# Substitutions in a minibinder for a Thermanaerothrix SCP2 domain protein

Target, an SCP2 sterol-binding domain-containing protein from Thermanaerothrix: MSENPTPACFDLVAMLAQRFDPAAARGQEGEIQFFFSGAESGACYLRMTKTACTFHLGEALYPKLTLRVDCDVWKAILRGELTWEKAMMERRFLATGSFPLLAQMPRIFKFG

Starting binder, 79 residues: SLKEAIKLVKEFLEEQKEQAEDPEDKELLQLLIEYADEILEIEENGDEEYSEEDIIEALELVLRIMRIILEKIRRKRQQ

Predicted structure:
């Protein structure tokens, strides 16, 4: 049986599920898809409901927002070493789907 | 109105894109124009999913990125 450790980036996404603030999300529902590249790669997503957010491996069928990002870039963003704005200007990630949800993520998931 | 503010930001971005000399700057400004278009479409169609506060927050992100790009362009012109 092949056991790869869960990539640290998946752990960071799962942590966002634990930080989810339903009041901040204002009743939005849907999935946020992540595709990680680089030294740690893979797919996972967050599913938001009106009251909760859960972490899932793999791909959502119709995500509201998709982020394609190098794992090290994701780590830097969550550690506060790189802003959304700077990562976007340096083309360090690609976001497709709901731009308003993208803009809200730091407030909803308490990072920044 | 918020709709008018979004249109003004979009028009300003279009002017800046036209004036930009660096293709990389033009591409990023075009990306911001596309975000502003999405925000405007949501505001115009009255999408129930997004409040006025949601739209303002999205526009503020566009403005923050715009400020950074314009400072970069300004610095290049002062070489």
């Amino acid at each position: 049986m092949s056991e790869n450790p869960t990539p640290a980036c998946f752990d960071l996404v799962a942590m966002l599920a634990q930080r989810f603030d339903p009041a901040a999300a204002r009743g939005q529902e849907g999935e946020i898809q992540f595709f990680f590249s680089g030294a740690e790669s893979g797919a996972c997503y967050l599913r938001m409901t009106k009251t909760a957010c859960t972490f899932h491996l793999g791909e959502a069928l119709y995500p509201k927002l998709t982020l394609r990002v190098d794992c090290d870039v994701w780590k830097a963003i969550l550690r506060g070493e790189l802003t959304w704005e700077k990562a976007m200007m340096e083309r360090r990630f690609l976001a497709t789907g709901s731009f308003p949800l993208l803009a809200q993520m730091p407030r909803i998931f308490k990072f920044g | 109105s918020l709709k008018e503010a979004i249109k003004l930001v979009k028009e300003f971005l279009e002017e800046q894109k036209e004036q930009a000399e660096d293709p990389e700057d033009k591409e990023l400004l075009q990306l911001l124009i596309e975000y502003a278009d999405e925000i405007l479409e949501i505001e115009e169609n009255g999408d129930e999913e997004y409040s006025e506060e949601d739209i303002i927050e999205a526009l503020e992100l566009v403005l923050r990125i715009m400020r950074i790009i314009l400072e970069k362009i300004r610095r290049k012109r002062q070489q």

The site centres on a largely nonpolar patch of the target, made of W84, M88, M89, F99, P100 and A103, with charged R26, E85, R91 and R107 around it. The binder faces it mainly with its second and third helices. All structures and binding effects here come from computation, and none from experiment.

Each mutant is made from the working design, the best so far, and is compared with it. Every substitution is in the binder.

## A58P

What happens when proline replaces A58 in helix 3?

Predicted affinity decreases. The alanine rests against the target's F99 and P100, and proline keeps both while reaching A103. Elsewhere, binder D54 and E57 gain contacts with target R107, but binder I39, E49 and Y50 lose contacts with target F99, K64 and S98, respectively. Proline cannot donate a backbone hydrogen bond, so it may distort the helix. The starting sequence remains the working design.

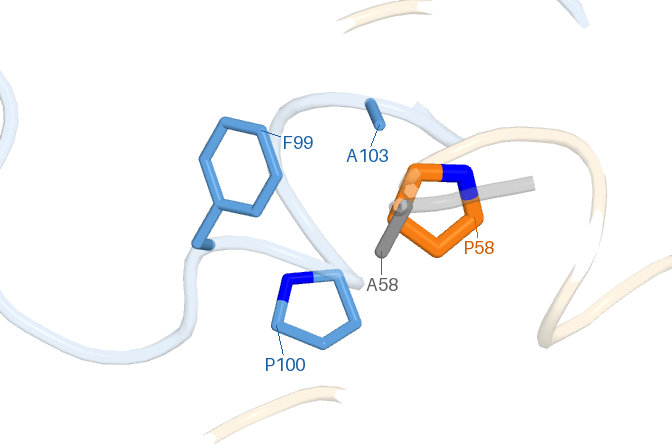
A58P beside target F99, P100 and A103, with the old side chain in gray, the new one in orange and target residues in blue. Here and below, any dashes link polar atoms that lie close in one sampled model; the text goes by what most predictions agree on, which may be fewer bonds.

## L61V

How does the smaller valine fare at position 61 of helix 3?

L61V is predicted to strengthen binding. Leucine lies against target E85, F99 and A103, whereas valine keeps F99 and A103 and exchanges E85 for W84. Binder I65 loses touch with target M88. Trading a charged neighbour for an aromatic one plausibly suits a nonpolar side chain, and the shorter residue may let the helix sit more snugly. L61V enters the working design.

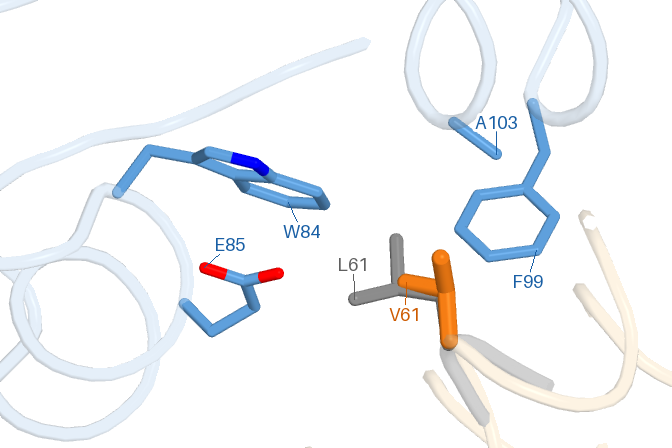
L61V with target W84, E85, F99 and A103.

## I65K

What does lysine do one helical turn along, at position 65?

I65K is predicted to be severely damaging. The isoleucine sits against target W84 and E85, but with lysine the binder has no reliable placement, so its new contacts cannot be described. Although E85 might seem a natural partner for lysine, the likely problem is a charge pushed into a largely nonpolar part of the interface. I65 stays.

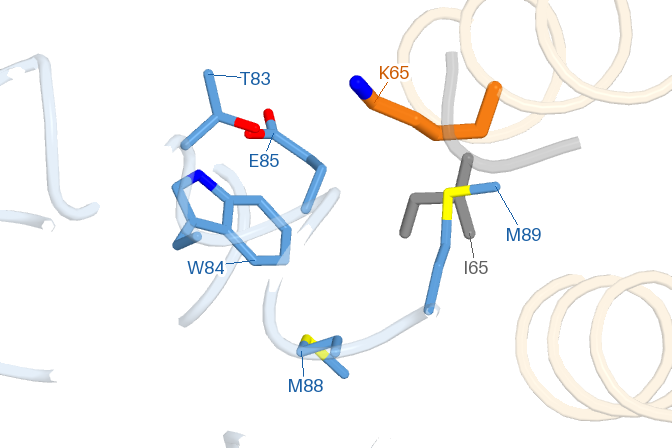
I65K with target T83, W84, E85, M88 and M89.

## L29F

What is the effect of an aromatic ring at position 29 of helix 2?

It is predicted to be tolerated, with essentially no change. Neither leucine nor phenylalanine makes a lasting contact with the target here, which probably explains the indifference. The working design keeps L29.

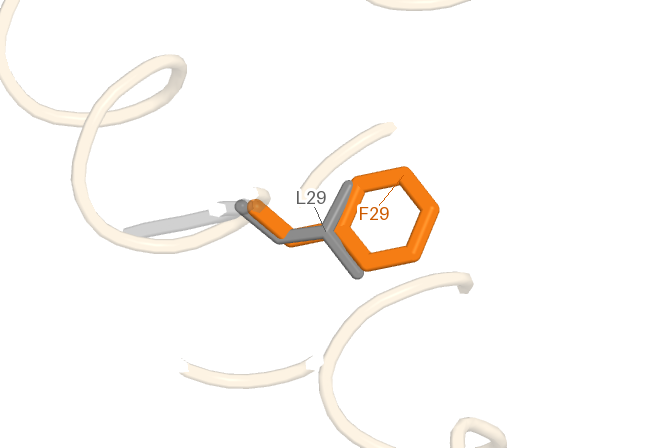
L29F, with no target residue near enough to be drawn.

## A58L

How does position 58 respond to leucine?

The modelled interface improves. Leucine meets the same target residues as alanine, F99 and P100, presumably covering them more fully with its larger nonpolar side chain. Binder D54 now also leans on target R26, and binder I65 regains target M88. The gain comes even though binder E49 loses its salt bridge to target K64 and binder Y50 its hydrogen bond to target S98. The working design becomes A58L/L61V.

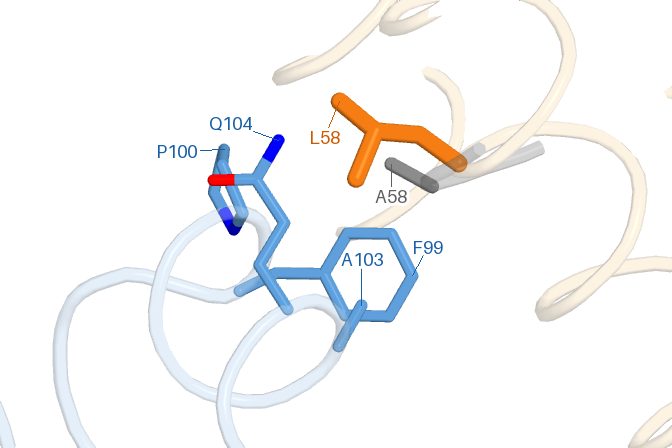
A58L with target F99, P100, A103 and Q104.

## D54Y

What follows from putting tyrosine at position 54 of helix 3?

Predicted affinity is lower. The aspartate forms salt bridges with target R26 and R107. Tyrosine lies against R26 and Q104 but has no charge to pair with either arginine, which is the likely cost. Binder E57 gains a hydrogen bond to target Q104, while binder Y35 and Y50 lose target M88 and P100, respectively. D54 is retained.

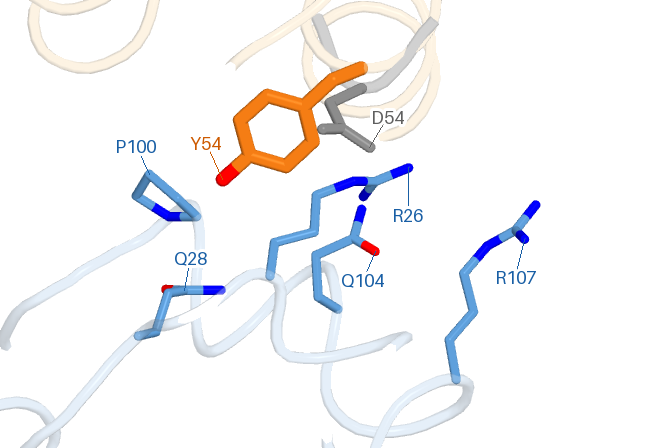
D54Y with target R26, Q28, P100, Q104 and R107.

## L31F

How does phenylalanine perform at position 31 of helix 2?

Predicted affinity decreases sharply. L31 nestles against target M88, while phenylalanine finds no consistent partner, and binder Y35 loses M88 as well. The rigid ring seems not to fit where the leucine does, loosening the hold of helix 2 on this methionine. The substitution is dropped.

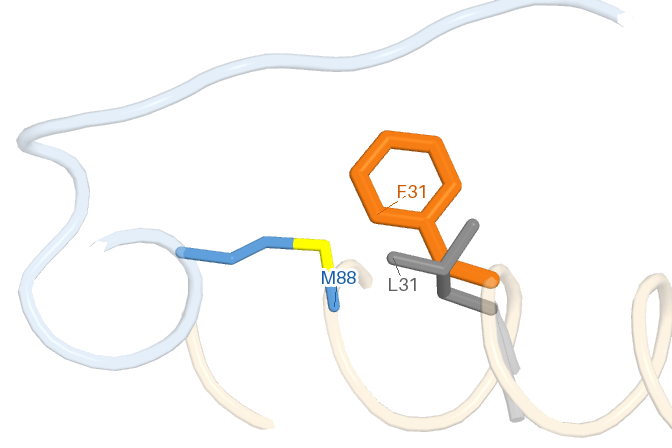
L31F beside target M88.

## Y35I

What if Y35, on the next turn of helix 2, becomes isoleucine?

Y35I is predicted to weaken binding greatly. Tyrosine spans target M88 and F99, but isoleucine reaches only F99. A new contact between binder E38 and target P100 does not make up the difference. The long, flat ring probably covers a stretch of nonpolar surface that a short branched chain cannot. Y35 remains.

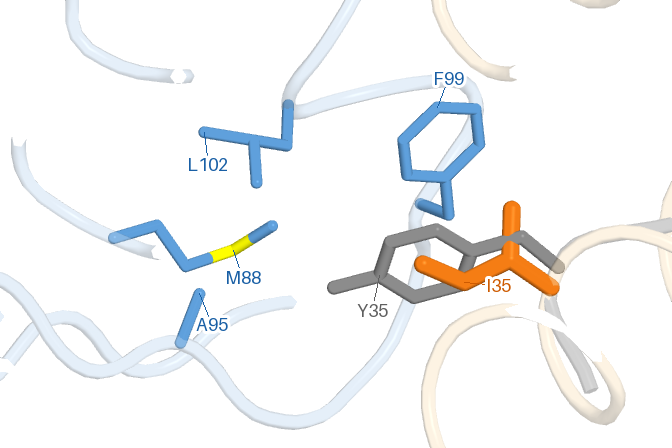
Y35I with target M88, A95, F99 and L102.

## I68V

What does trimming I68 in helix 3 to valine do?

The modelled interface deteriorates. Isoleucine touches target E85 and M89, and valine, one carbon smaller, keeps only M89. This position appears to need the extra reach to rest against the glutamate's side chain. The working design keeps I68.

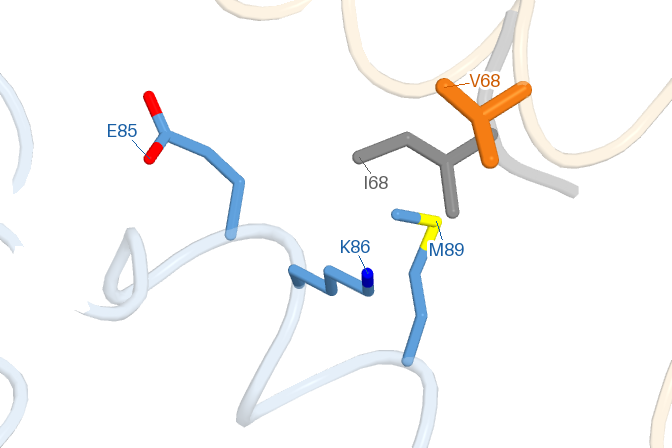
I68V with target E85, K86 and M89.

## D54E

How does glutamate compare with aspartate at position 54?

Predicted affinity is lower with glutamate. Like aspartate, it lies against target R26 and forms salt bridges with R26 and R107, so the contacts do not explain the loss. A longer, more flexible side chain may be costlier to hold between the arginines. D54 stays in place.

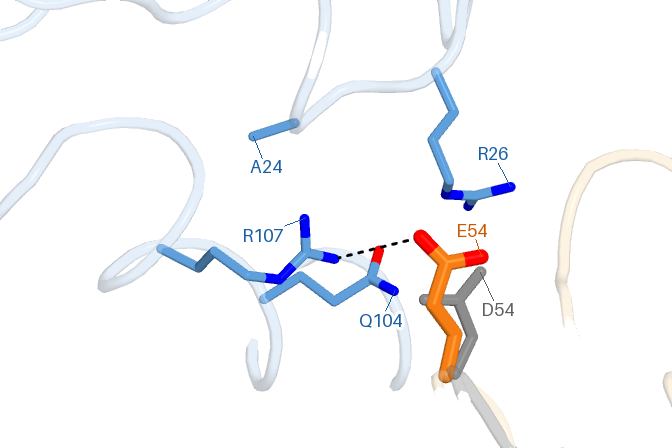
D54E with target A24, R26, Q104 and R107.

## D54R

And what happens when the charge at position 54 is reversed?

D54R is predicted to be highly damaging. The salt bridges to target R26 and R107 disappear, and the binder adopts a different pose in which the new arginine pairs with target E85. Repulsion from the target's arginines is a plausible cause. Taken together, the variants at 54 suggest that both a negative charge and a short side chain matter, and D54 is kept.

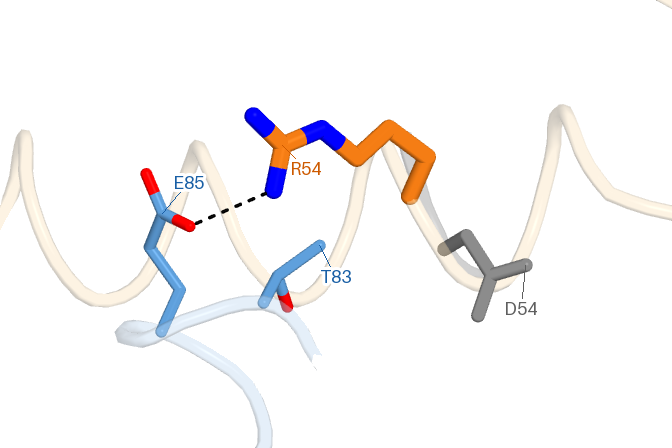
D54R with target T83 and E85, the old binder being superimposed on the new pose.

## E57L

What comes of replacing E57 in helix 3 with leucine?

The substitution is predicted to weaken binding. Glutamate forms a salt bridge with target R107, whereas leucine only grazes A103. A charge pair is apparently given up for very little nonpolar contact. The working design retains E57.

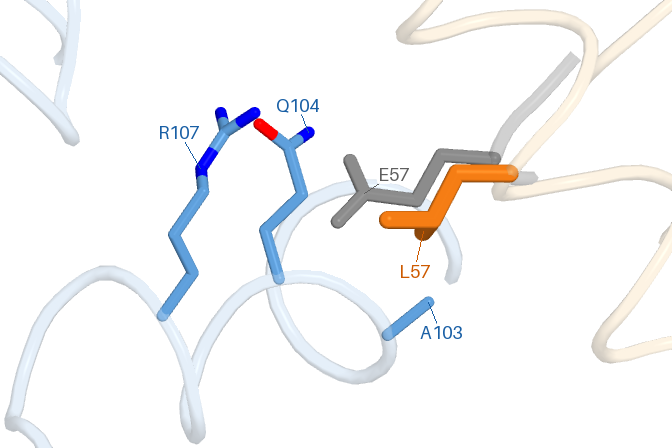
E57L with target A103, Q104 and R107.

## E38W

How does tryptophan fare at position 38 of helix 2?

Predicted affinity decreases. The glutamate rests on target F99 and accepts a hydrogen bond from its backbone. Tryptophan spreads across target G97, S98, F99 and P100 but loses that bond. Broader contact seems a poor exchange for a well-placed polar interaction, perhaps because the backbone is left without a partner. E38 stays.

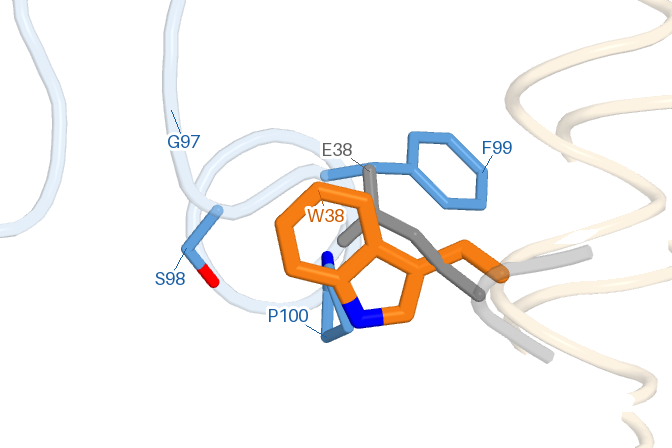
E38W with target G97, S98, F99 and P100.

## E49N

What does asparagine do at position 49, in the loop between helices 2 and 3?

E49N is predicted to be tolerated, leaving matters about where they were. In the working design the glutamate only brushes target R26 and Q28, and asparagine just brushes R26, so there is probably little at stake. Binder Y35 loses its contact with target M88, at no evident cost. The substitution is not carried forward.

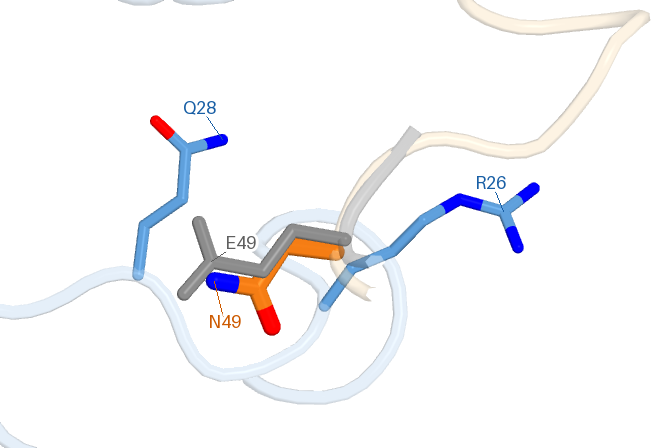
E49N with target R26 and Q28.

## I69L

What is the effect of swapping I69 in helix 3 for its isomer, leucine?

I69L is predicted to be advantageous. Both side chains lie against target M89, but with leucine, binder K72 gains a hydrogen bond to the M89 backbone, while binder I65 loses target M88. The different branching may let this end of the helix settle where K72 can reach, and leucine also generally favors helices. The working design is now A58L/L61V/I69L.

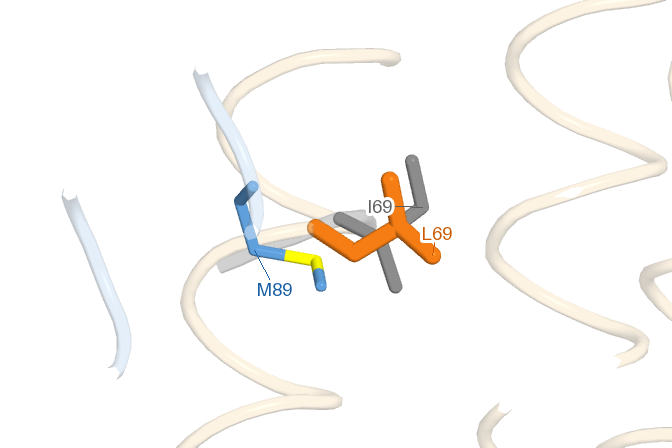
I69L beside target M89.

## L58A

What happens if position 58 returns to alanine in this background?

Predicted affinity is lower. Leucine covers target F99 and P100, while alanine now touches only F99. The bonds from binder E49 to target K64 and from binder Y50 to target S98 return. However, binder E24 loses a salt bridge to target R91, and binder I68 loses target E85 and K86. This agrees with A58L and suggests that filling the space at 58 is worth more than those loop contacts. L58 is kept.

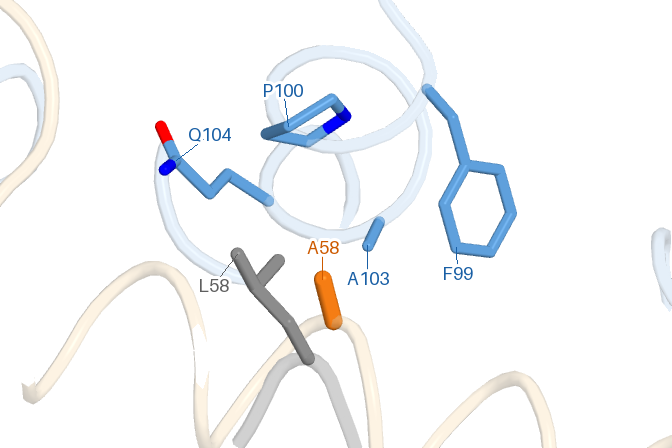
L58A with target F99, P100, A103 and Q104.

## E18A

How does the design respond to alanine at position 18 of helix 1?

Predicted affinity is about the same. Neither glutamate nor alanine engages the target in any sustained way, so the charge here seems to matter little. The working design keeps E18.

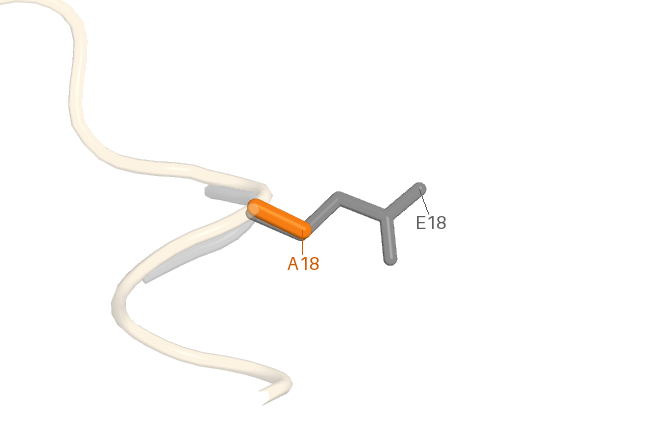
E18A, with no target residue within drawing range.

## I65E

What does a negative charge do at position 65?

The modelled interface deteriorates. Glutamate touches target W84, E85 and M89, just as isoleucine does, and binder L28 and L32 gain contacts with target R91 and M89, respectively. The cost probably lies in chemistry, since a carboxylate is placed among nonpolar groups and beside another glutamate. With lysine also unfavorable, the position appears to want an uncharged, hydrophobic residue. I65 remains.

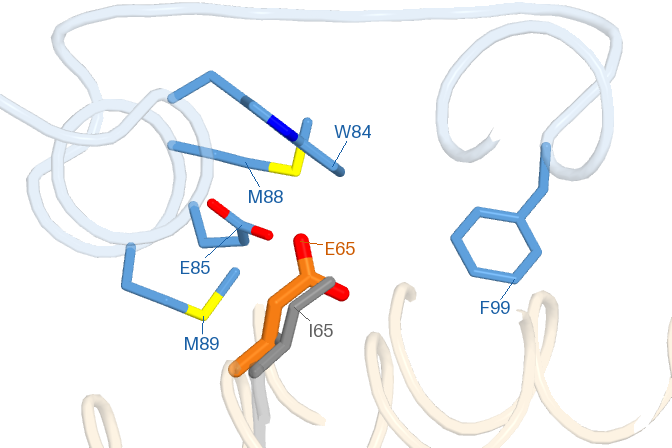
I65E with target W84, E85, M88, M89 and F99.

## L58I

How does isoleucine compare with leucine at position 58?

L58I is predicted to be tolerated, with no clear gain or loss. Isoleucine keeps target F99 and P100 and adds A103 and Q104. Binder D54 and E57 gain hydrogen bonds to target Q104, and target F99 picks up binder I65 while losing binder I39. Either bulky aliphatic residue seems to fill the space adequately, and the extra contacts bring no evident benefit. L58 stays.

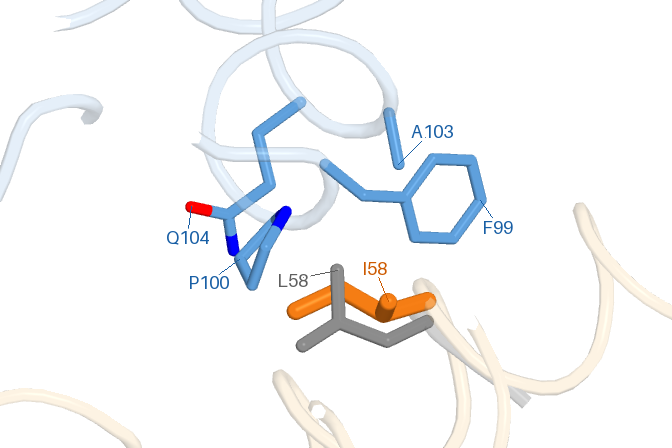
L58I with target F99, P100, A103 and Q104.

## A58L/L61V/I69L

The best design overall carries these three substitutions, all in helix 3. Its modelled interface is greatly improved over the starting one and is predicted with confidence.

Final sequence: SLKEAIKLVKEFLEEQKEQAEDPEDKELLQLLIEYADEILEIEENGDEEYSEEDIIELLEVVLRIMRILLEKIRRKRQQ

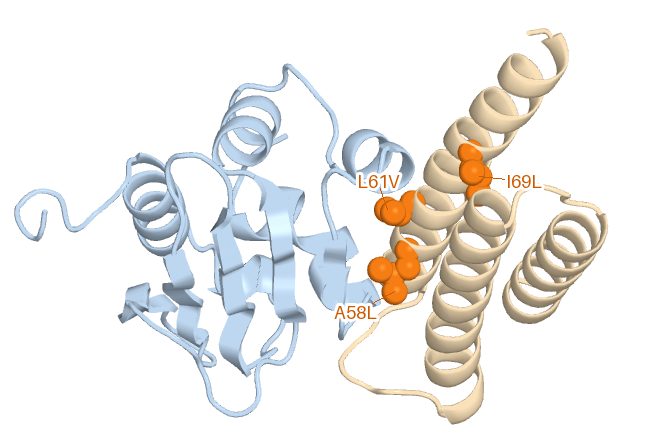
The whole final complex, with the target in pale blue, the binder in pale orange and the side chains that differ from the start as orange spheres.

## What does this target want from a binder?

The predictions favor a closely fitted nonpolar centre. Target F99 is surrounded by binder Y35, I39, L58, V61 and V62, with binder I42, Y50 and L58 on neighbouring P100. Position 58 does best with leucine or isoleucine, 61 with valine over leucine, and 35 with tyrosine over isoleucine. Target M88 is met by binder L31, and target M89 by binder L28, I65, I68 and L69. Here shape counts as well as size, with isoleucine preferred to valine at 68 and leucine to isoleucine at 69.

Around that centre, the predictions favor specific polar partners: aspartate at binder position 54 for target R26 and R107, glutamate at 57 for R107, and glutamate at 38 for the F99 backbone. In the final model, binder E24 and E27 also pair with target R91, binder R64 with target E85, and binder K72 with the M89 backbone, though these positions are not themselves varied.

The changes that the predictions disfavor are a charge at 65, proline or alanine at 58, phenylalanine at 31, a longer acid or a positive charge at 54, and hydrophobic replacements for the acids at 38, 54 and 57. Positions 18, 29 and 49 have little or no contact with the target and are indifferent to the substitutions tried. Throughout, touching more target residues is a poorer guide to predicted affinity than matching each side chain's shape and chemistry to its surroundings.